# Reading the interface between a minibinder and BasR/PmrA

The starting design is a 68-residue minibinder that lays two helices against BasR/PmrA, a transcriptional regulator from Gammaproteobacteria.

Target sequence: MWLGETALDLTPKEYALLSRLMMKAGSPVHREILYNDIYSWDNEPATNTLEVHIHNLREKIGKSRIRTVRGFGYMLANNIDTE

Starting binder: SEEEEEDDALPGERARIFRAFLRQLDQLQADLKQYRKNNPDIPESEYKAITTKTIGALVDRYIAAMNS

Folding the sequences together gives this model.
């Protein structure tokens, strides 16, 4: 039985998003910045996929660790759950 | 104020911490991939839980280091 094992580790886009969020830990990162980060991994522009990559990243590192900042973008949460 | 760390990417010590944790993340992903290859019978849900806990723990340690 074959399962999508690559879906369980970070993709290049998810890695780019996480690294940006880590660089700005504790501060929101505007969605346009995050969008530009994942464009550099695509040979052609992604048209609408930032939210998909954020969702997938959340699934891999824990949903509480990335917060949506409505109207702005996303941030790596400060003082997130340690349980 | 002039956020030297933000304008200059990160100040030297914070940049060192950031790069060290990225390196750890790279190693962790390599280890997780190898672990799955060495354990092909492991259920996907169990592997996902291991991935989430280990990457999440790394992220938690990073946040603590950057907030200290």
């Amino acid at each position: 039985m074959w399962l999508g094992e690559t879906a369980l580790d970070l993709t290049p886009k998810e890695y780019a998003l996480l690294s940006r969020l880590m660089m700005k830990a504790g501060s929101p990162v505007h969605r346009e910045i995050l969008y530009n980060d994942i464009y550099s991994w695509d040979n052609e522009p992604a048209t609408n996929t930032l939210e998909v990559h954020i969702h997938n990243l959340r699934e891999k590192i824990g949903k509480s660790r990335i917060r949506t900042v409505r109207g702005f973008g996303y941030m790596l949460a400060n003082n997130i759950d340690t349980e | 104020s002039e956020e030297e760390e933000e304008d200059d990417a990160l100040p030297g010590e914070r940049a060192r911490i950031f790069r060290a944790f990225l390196r750890q993340l790279d190693q962790l992903q390599a280890d997780l991939k190898q672990y799955r290859k060495n354990n092909p019978d492991i259920p996907e849900s169990e592997y996902k839980a291991i991935t989430t806990k280990t990457i999440g723990a790394l992220v938690d340690r990073y946040i603590a280091a950057m907030n200290s």

Binder helix 1 runs along the target's Asp9, Leu10 and the helix bearing Tyr15, Met22 and Met23. Helix 2 reaches from target Leu8 past Lys60 and Ile61 to Arg65 and Leu76. All structures and binding effects here are computed estimates, untested by experiment.

Edits always change the binder. Each design is built on, and compared with, the best one so far, called the template.

## Design 1

In your opinion, do Phe21Tyr and Leu25His push affinity up or down?

Result: Down, and sharply, in the prediction. On helix 1, Leu25 rests against target Leu10 and Tyr15, while Phe21 grazes target Met22. The edited binder finds no reliable placement. Both edits add polarity, which probably suits this greasy surface poorly.

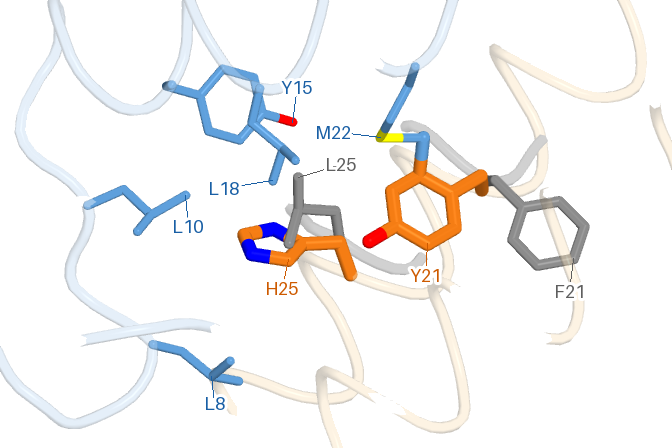
Leu25His and Phe21Tyr, with old side chains in gray, new ones in orange, and target residues including Leu10, Tyr15 and Met22 in blue. The close-ups each come from a single predicted structure, whose polar contacts are dashed; some don't hold up in repeat predictions, and the text doesn't count them.

## Design 2

Will Glu44Met and Thr52Phe let the binder engage the target more strongly?

Result: No, about as strongly, as modeled. On helix 2, position 44 trades target Leu3 for Trp2. Phe52 gives up threonine's hydrogen bonds to the backbone of target Glu59 and Lys60 and lies against Ile61 and Gly62. Binder Lys33 also loses its salt bridge to target Asp9. The template stays.

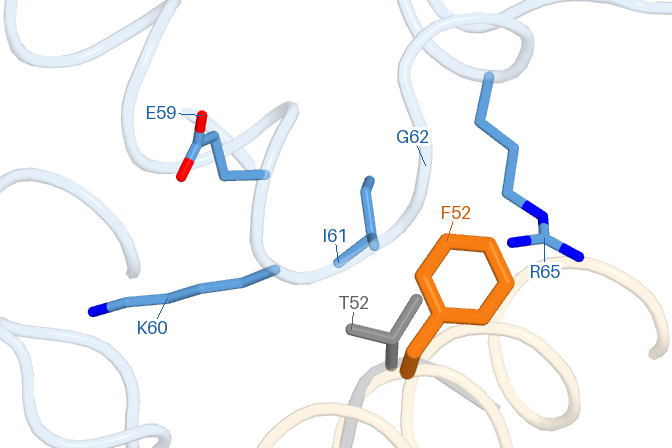
Thr52Phe beside target Glu59, Lys60, Ile61 and Gly62.

## Design 3

If Val59Asp and Asp60Trp were the only differences from the template, would binding remain the same?

Result: No, it is predicted to decrease greatly. Val59 normally nestles among target Leu18, Arg65 and Leu76, and Asp60 pairs with that arginine. No dependable complex emerges now. Burying a charge and removing a salt bridge could each be responsible.

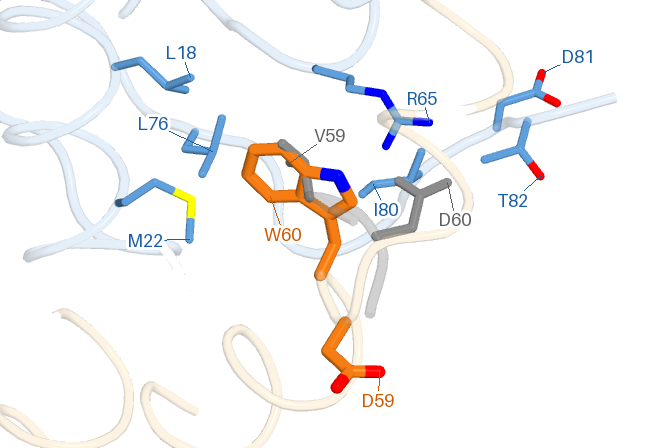
Val59Asp and Asp60Trp with target Leu18, Arg65 and Leu76.

## Design 4

In brief, what is the expected effect of Asp26Gly and Lys48Tyr?

Result: They are expected to diminish binding severely. Gly26 loses aspartate's hydrogen bond to target Tyr15, and glycine may also loosen helix 1. Tyr48 replaces a salt bridge to target Glu59 with hydrogen bonds to the backbone of Glu59 and Lys60. These apparently cannot offset the losses, which include binder Lys33's bridge to target Asp9.

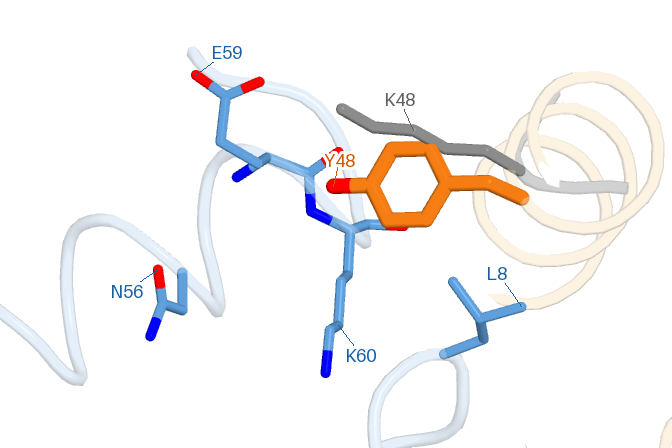
Lys48Tyr near target Leu8, Glu59 and Lys60.

## Design 5

Which way do you think Leu10Phe and Asp60Leu move affinity?

Result: Far down, by prediction. In the binder's loop, Phe10 touches target Met23 as leucine does. Leu60 still meets target Arg65 but cannot pair with its charge, and binder Val59 loses touch with that arginine. The missing salt bridge is a plausible cause, though the edits are not separated.

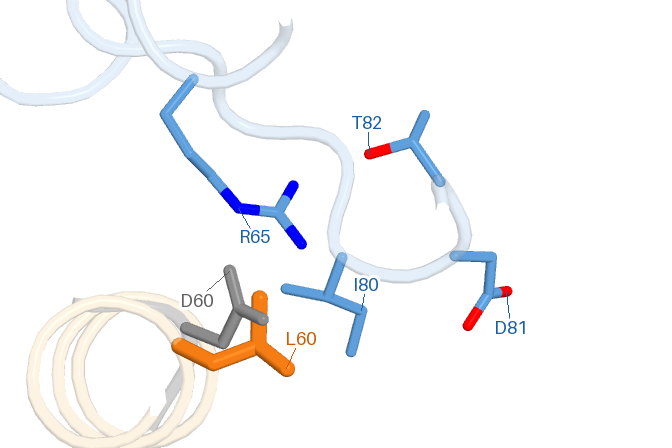
Asp60Leu with target Arg65 and Ile80.

## Design 6

Do Leu22Val and Glu44Asn give the binder a stronger hold?

Result: No, the modeled hold is weaker. Leu22 on helix 1 covers target Ser19 and Met22, whereas the shorter valine only brushes Tyr15. Asn44 lets go of target Leu3, and the salt bridge to target Asp9 disappears. Valine's reduced reach and poorer fit to a helix may explain the decline.

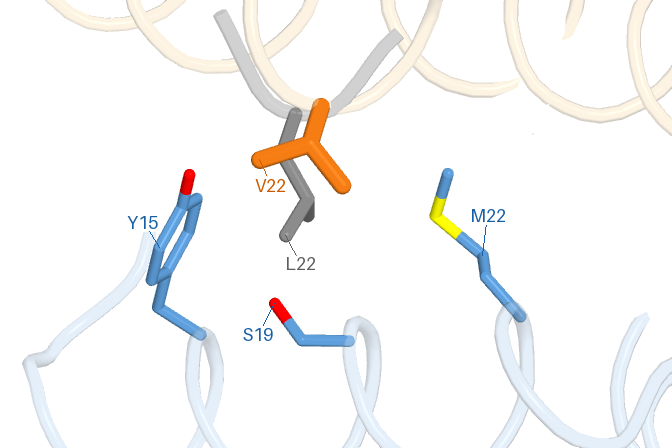
Leu22Val with target Tyr15, Ser19 and Met22.

## Design 7

With only Glu44Ala and Tyr47Phe changed, would binding remain the same?

Result: Yes, it is predicted to stay about level. These helix 2 positions lose their respective contacts with target Leu3 and Leu8, and binder Lys48 also leaves Leu8. Packing at this end of the interface seems to contribute little. Neither edit is kept.

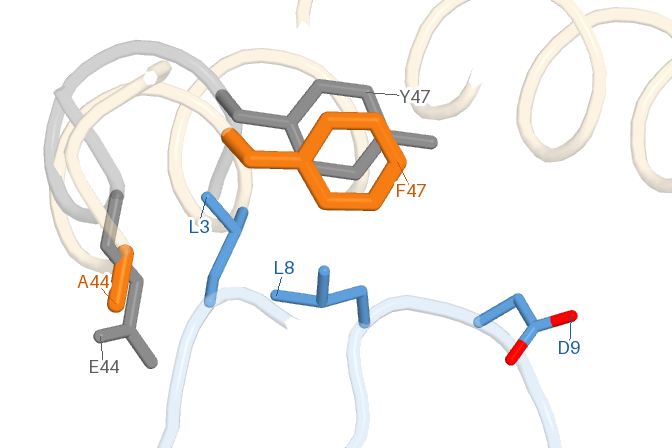
Glu44Ala and Tyr47Phe near target Leu3, Leu8 and Asp9.

## Design 8

What effect should we expect from Ala9Trp and Thr52Leu?

Result: Essentially no effect on binding is expected. Trp9 finds no lasting partner from the binder's loop, and its neighbor Leu10 leaves target Met23. Leu52 keeps contact with target Ile61 without threonine's hydrogen bonds, again suggesting that those bonds are dispensable.

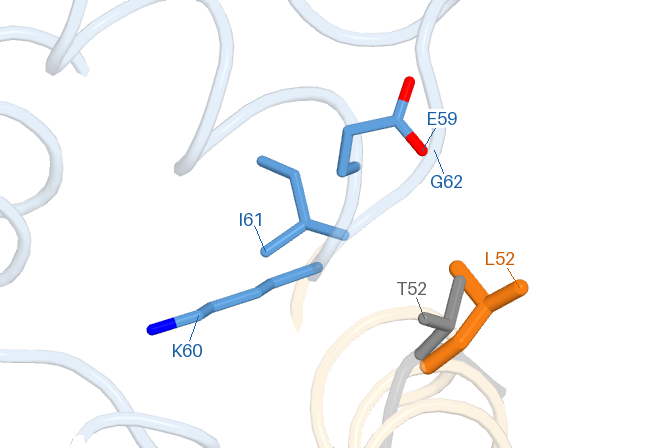
Thr52Leu beside target Glu59, Lys60 and Ile61.

## Design 9

Would you say Thr51Val and Ile55Leu push affinity up or down?

Result: Up, according to the prediction. In the middle of helix 2, Ile55 contacts target Ile61, while leucine reaches target Leu10 and Lys60 as well. Val51 only skims target Leu8, where threonine sits more snugly, and binder Val59 loses target Leu18.

Leucine branches farther from the backbone than isoleucine, which may fit this hydrophobic patch better and favor the helix, although the gain belongs to the pair. Both edits enter the template.

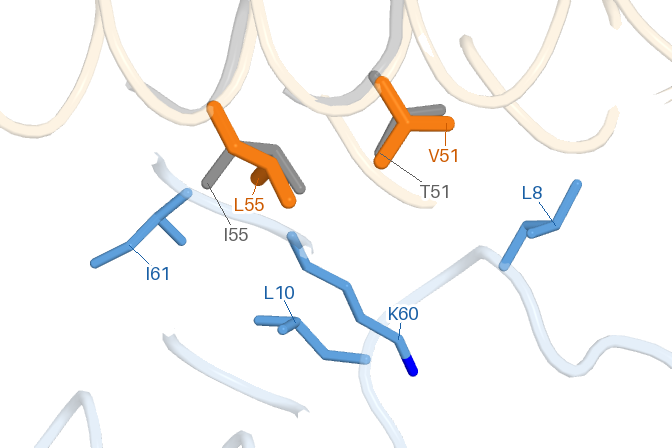
Ile55Leu and Thr51Val among target Leu8, Leu10, Lys60 and Ile61.

## Design 10

Will Arg36Met and Asp60Arg make the binder engage more strongly?

Result: No, much less strongly, as computed. Arg36 on helix 1 has only a glancing contact with target Leu8, but Asp60 forms the salt bridge to target Arg65. Reversing that charge puts two arginines together, and their repulsion could explain why no convincing arrangement is found.

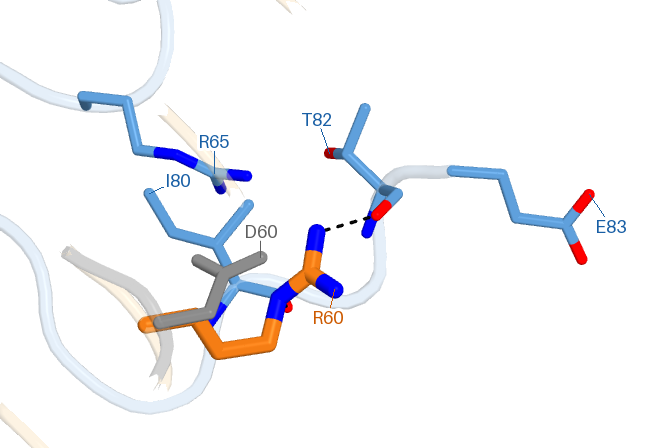
Asp60Arg with target Arg65, Ile80 and Glu83.

## Design 11

If Lys33Arg and Ile63Ala were the only changes, would binding stay as it is?

Result: No, it is predicted to increase. In this template Lys33 has no stable partner, whereas Arg33 lies against target Asp9 and forms a salt bridge. Ala63 exchanges isoleucine's contacts with target Leu76 and Asn78 for Met22.

The whole binder shifts. Its Arg14 gains a hydrogen bond to the backbone of target Met23 and its Phe21 settles onto target Leu18 and Met22, while its Tyr62 loses a hydrogen bond to the Met22 backbone. Arginine's reach and alanine's small size may together permit this seating. Both edits are carried forward.

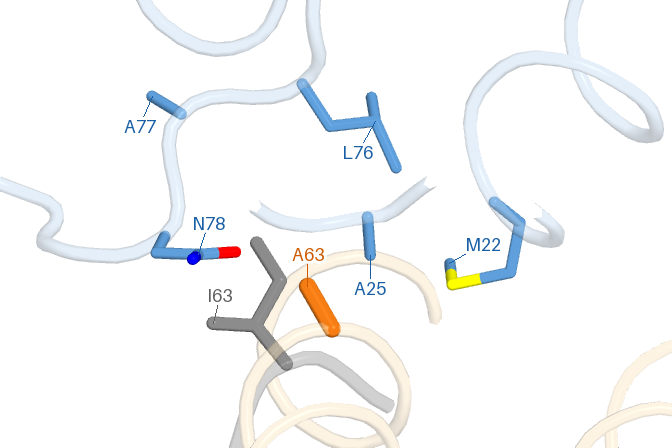
Ile63Ala with target Met22, Leu76 and Asn78.

## Design 12

What should Glu3Ile and Asp7Ile do to binding?

Result: They are expected to leave it much the same. Both replace unengaged residues in the binder's opening loop. Ile3 meets target Met23, Ile7 grazes it, and binder Glu6 gains a salt bridge to target Arg20. The added contacts bring no clear benefit, perhaps because the loop is flexible. The template is unchanged.

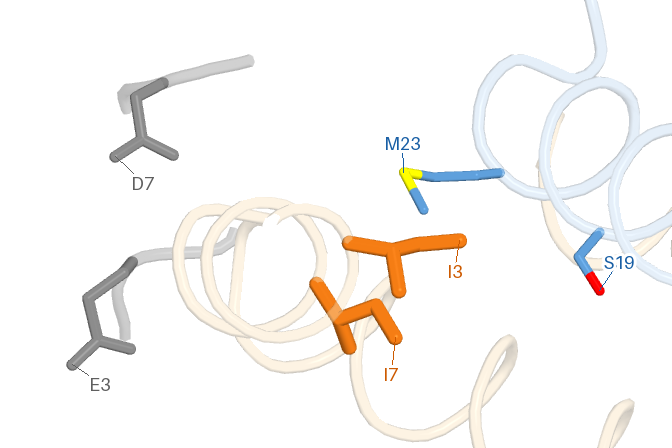
Glu3Ile and Asp7Ile near target Ser19 and Met23, with the old binder laid onto the new pose.

## Design 13

What is your view: do Phe18Glu and Lys48Leu raise or lower affinity?

Result: They lower predicted affinity drastically. Phe18 spreads its ring over target Ser19, Met22 and Met23, and Lys48 pairs with target Glu59. The variant has no trustworthy docking position. A carboxylate probably sits badly against methionines, and leucine cannot replace the salt bridge.

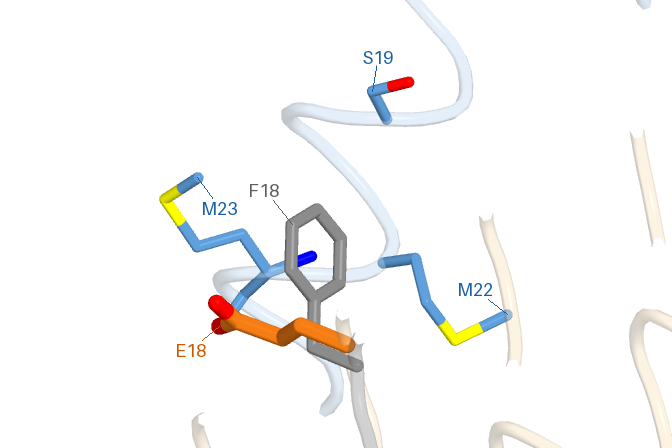
Phe18Glu with target Ser19, Met22 and Met23, the variant laid onto the earlier design's pose.

## Design 14

Can Gln29Arg and Met66Ser tighten the binder's grip?

Result: No, the predicted grip is far weaker. Gln29 on helix 1 hydrogen-bonds to the backbone of target Leu10, and Met66 on helix 2 covers target Met22 and Met23. With both replaced, the binder's placement becomes uncertain. Arginine may not reproduce the amide's geometry, and serine offers little hydrophobic surface.

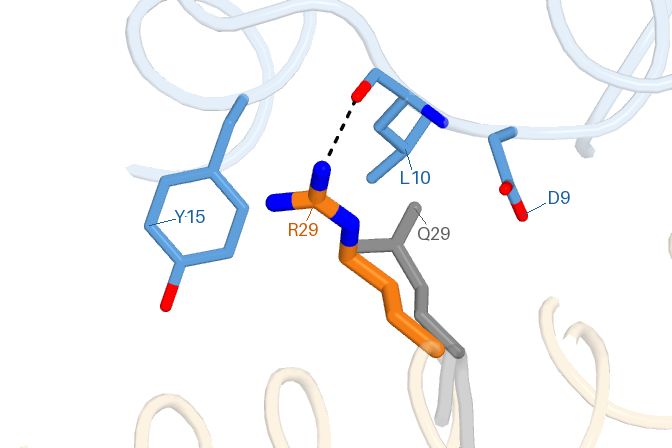
Gln29Arg beside target Asp9, Leu10 and Tyr15.

## Design 15

Would binding remain the same with just Asp7Ile and Thr52Arg?

Result: Yes, roughly, in the model. Ile7 brushes target Met23, and binder Glu6 again pairs with target Arg20. Arg52 leans on target Gly62 and gives up the hydrogen bonds to the Glu59 and Lys60 backbone. Position 52 appears to accept charge as well as bulk, but neither edit is adopted.

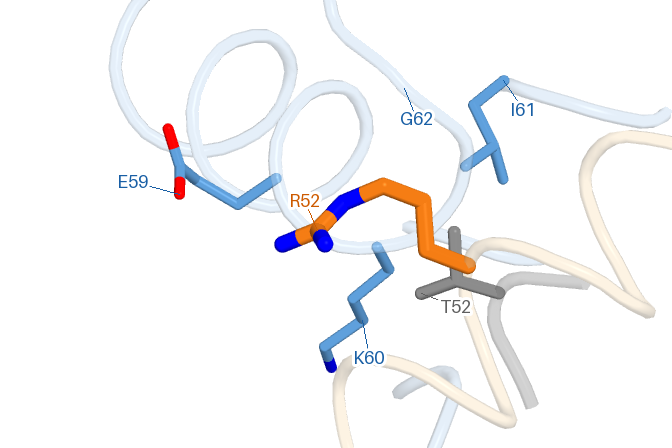
Thr52Arg with target Glu59, Lys60 and Gly62.

## Design 16

What is your short forecast for Glu2Ser and Glu6Asp?

Result: No appreciable effect on binding is expected. Neither loop position holds a steady contact with the target before or after, so there is probably little to gain or lose.

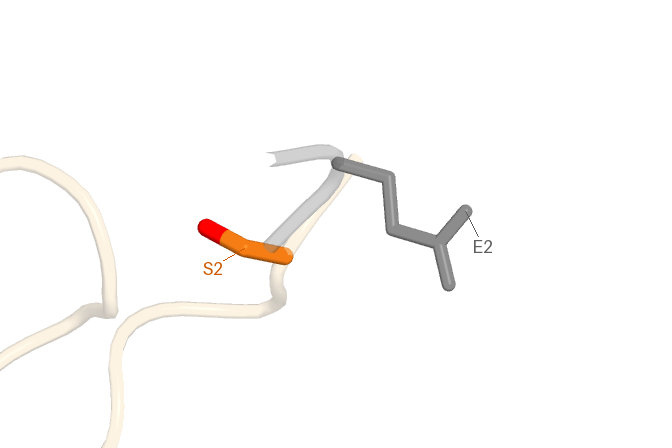
Glu2Ser, with the old binder laid onto the new pose and no target residue close enough to draw.

## Design 17

Do you expect Glu6Asp and Thr52Arg to send affinity up or down?

Result: Neither direction, it seems from the prediction. Asp6 stays unengaged, Arg52 again trades threonine's hydrogen bonds for contact with target Gly62, and binder Lys48 slips off target Leu8. This agrees with the earlier designs containing either edit.

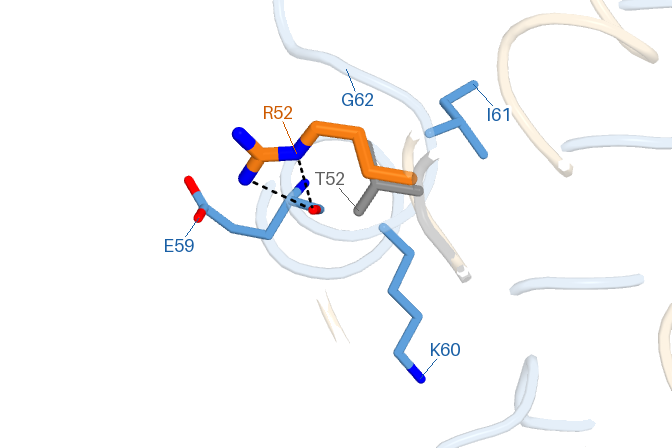
Thr52Arg alongside target Glu59, Lys60, Ile61 and Gly62.

## Design 18

Will Gln29Ala and Lys48Asn let the binder hold the target more strongly?

Result: No, far less strongly, as modeled. Alanine cannot make Gln29's hydrogen bond to the backbone of target Leu10, and neutral asparagine cannot make Lys48's salt bridge to target Glu59. No well-defined complex remains, possibly because each helix loses a polar anchor.

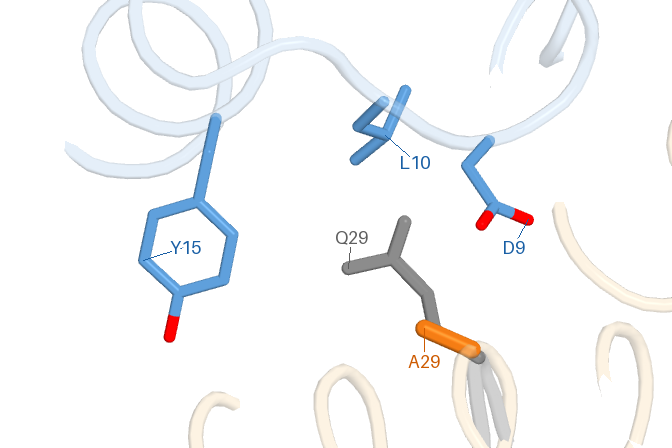
Gln29Ala with target Asp9, Leu10 and Tyr15, the variant laid onto the earlier design's pose.

## Design 19

If only Arg14Met and Tyr62Glu set a design apart from the template, would binding be unchanged?

Result: No, it is predicted to fall steeply. Arg14 hydrogen-bonds to the backbone of target Met23 and Ala25, and Tyr62 rests on target Met22. The edited binder cannot be placed with confidence. Methionine's side chain cannot donate those bonds, and glutamate brings charge to a nonpolar patch, so either edit could be the cause.

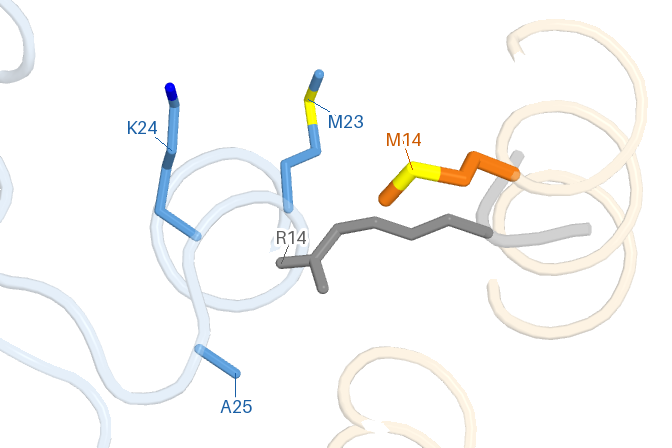
Arg14Met near target Met23, Lys24 and Ala25.

## What the target wants

The best design overall is design 11, which carries Lys33Arg, Thr51Val, Ile55Leu and Ile63Ala. It is predicted to bind far better than the starting design, with a confidently modeled interface.

Final binder: SEEEEEDDALPGERARIFRAFLRQLDQLQADLRQYRKNNPDIPESEYKAIVTKTLGALVDRYAAAMNS

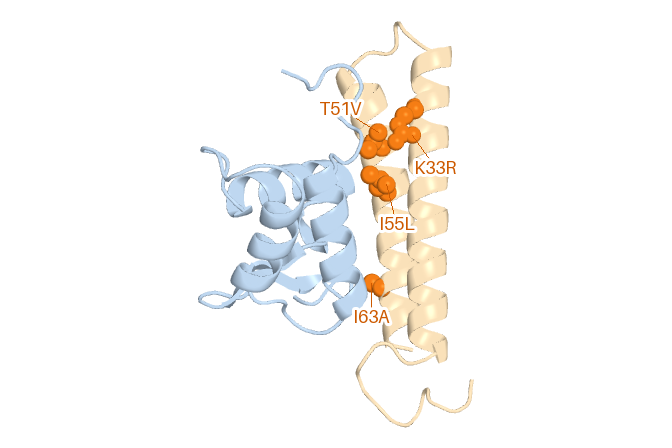
The final complex, with the target in pale blue, the binder in pale orange and side chains that differ from the start as orange spheres.

Because every edit comes paired with another, preferences at single positions are inferences. The predictions favor a hydrophobic center, with the binder's aromatic Phe18, Phe21 and Tyr62 and its Met66 around target Met22. They also favor leucines at binder positions 22 and 25 against target Tyr15, and binder Leu55 and Val59 against target Ile61. Leu55 helps in company with Val51, as does a small Ala63 in company with Arg33.

Around that center, they favor matched charges: binder Arg33 with target Asp9, binder Lys48 with target Glu59, and binder Asp60 with target Arg65. They also favor hydrogen bonds from binder Arg14 and Gln29 to the target backbone, and between binder Asp26 and target Tyr15.

The changes to avoid, by these predictions, are adding polarity or charge to the center, shortening binder Leu22, and removing the polar anchors at binder positions 14, 26, 29, 48 and 60. Binder positions 44, 47 and 52 and the tested loop positions before Leu10 tolerate various edits, but show no predicted gain from them.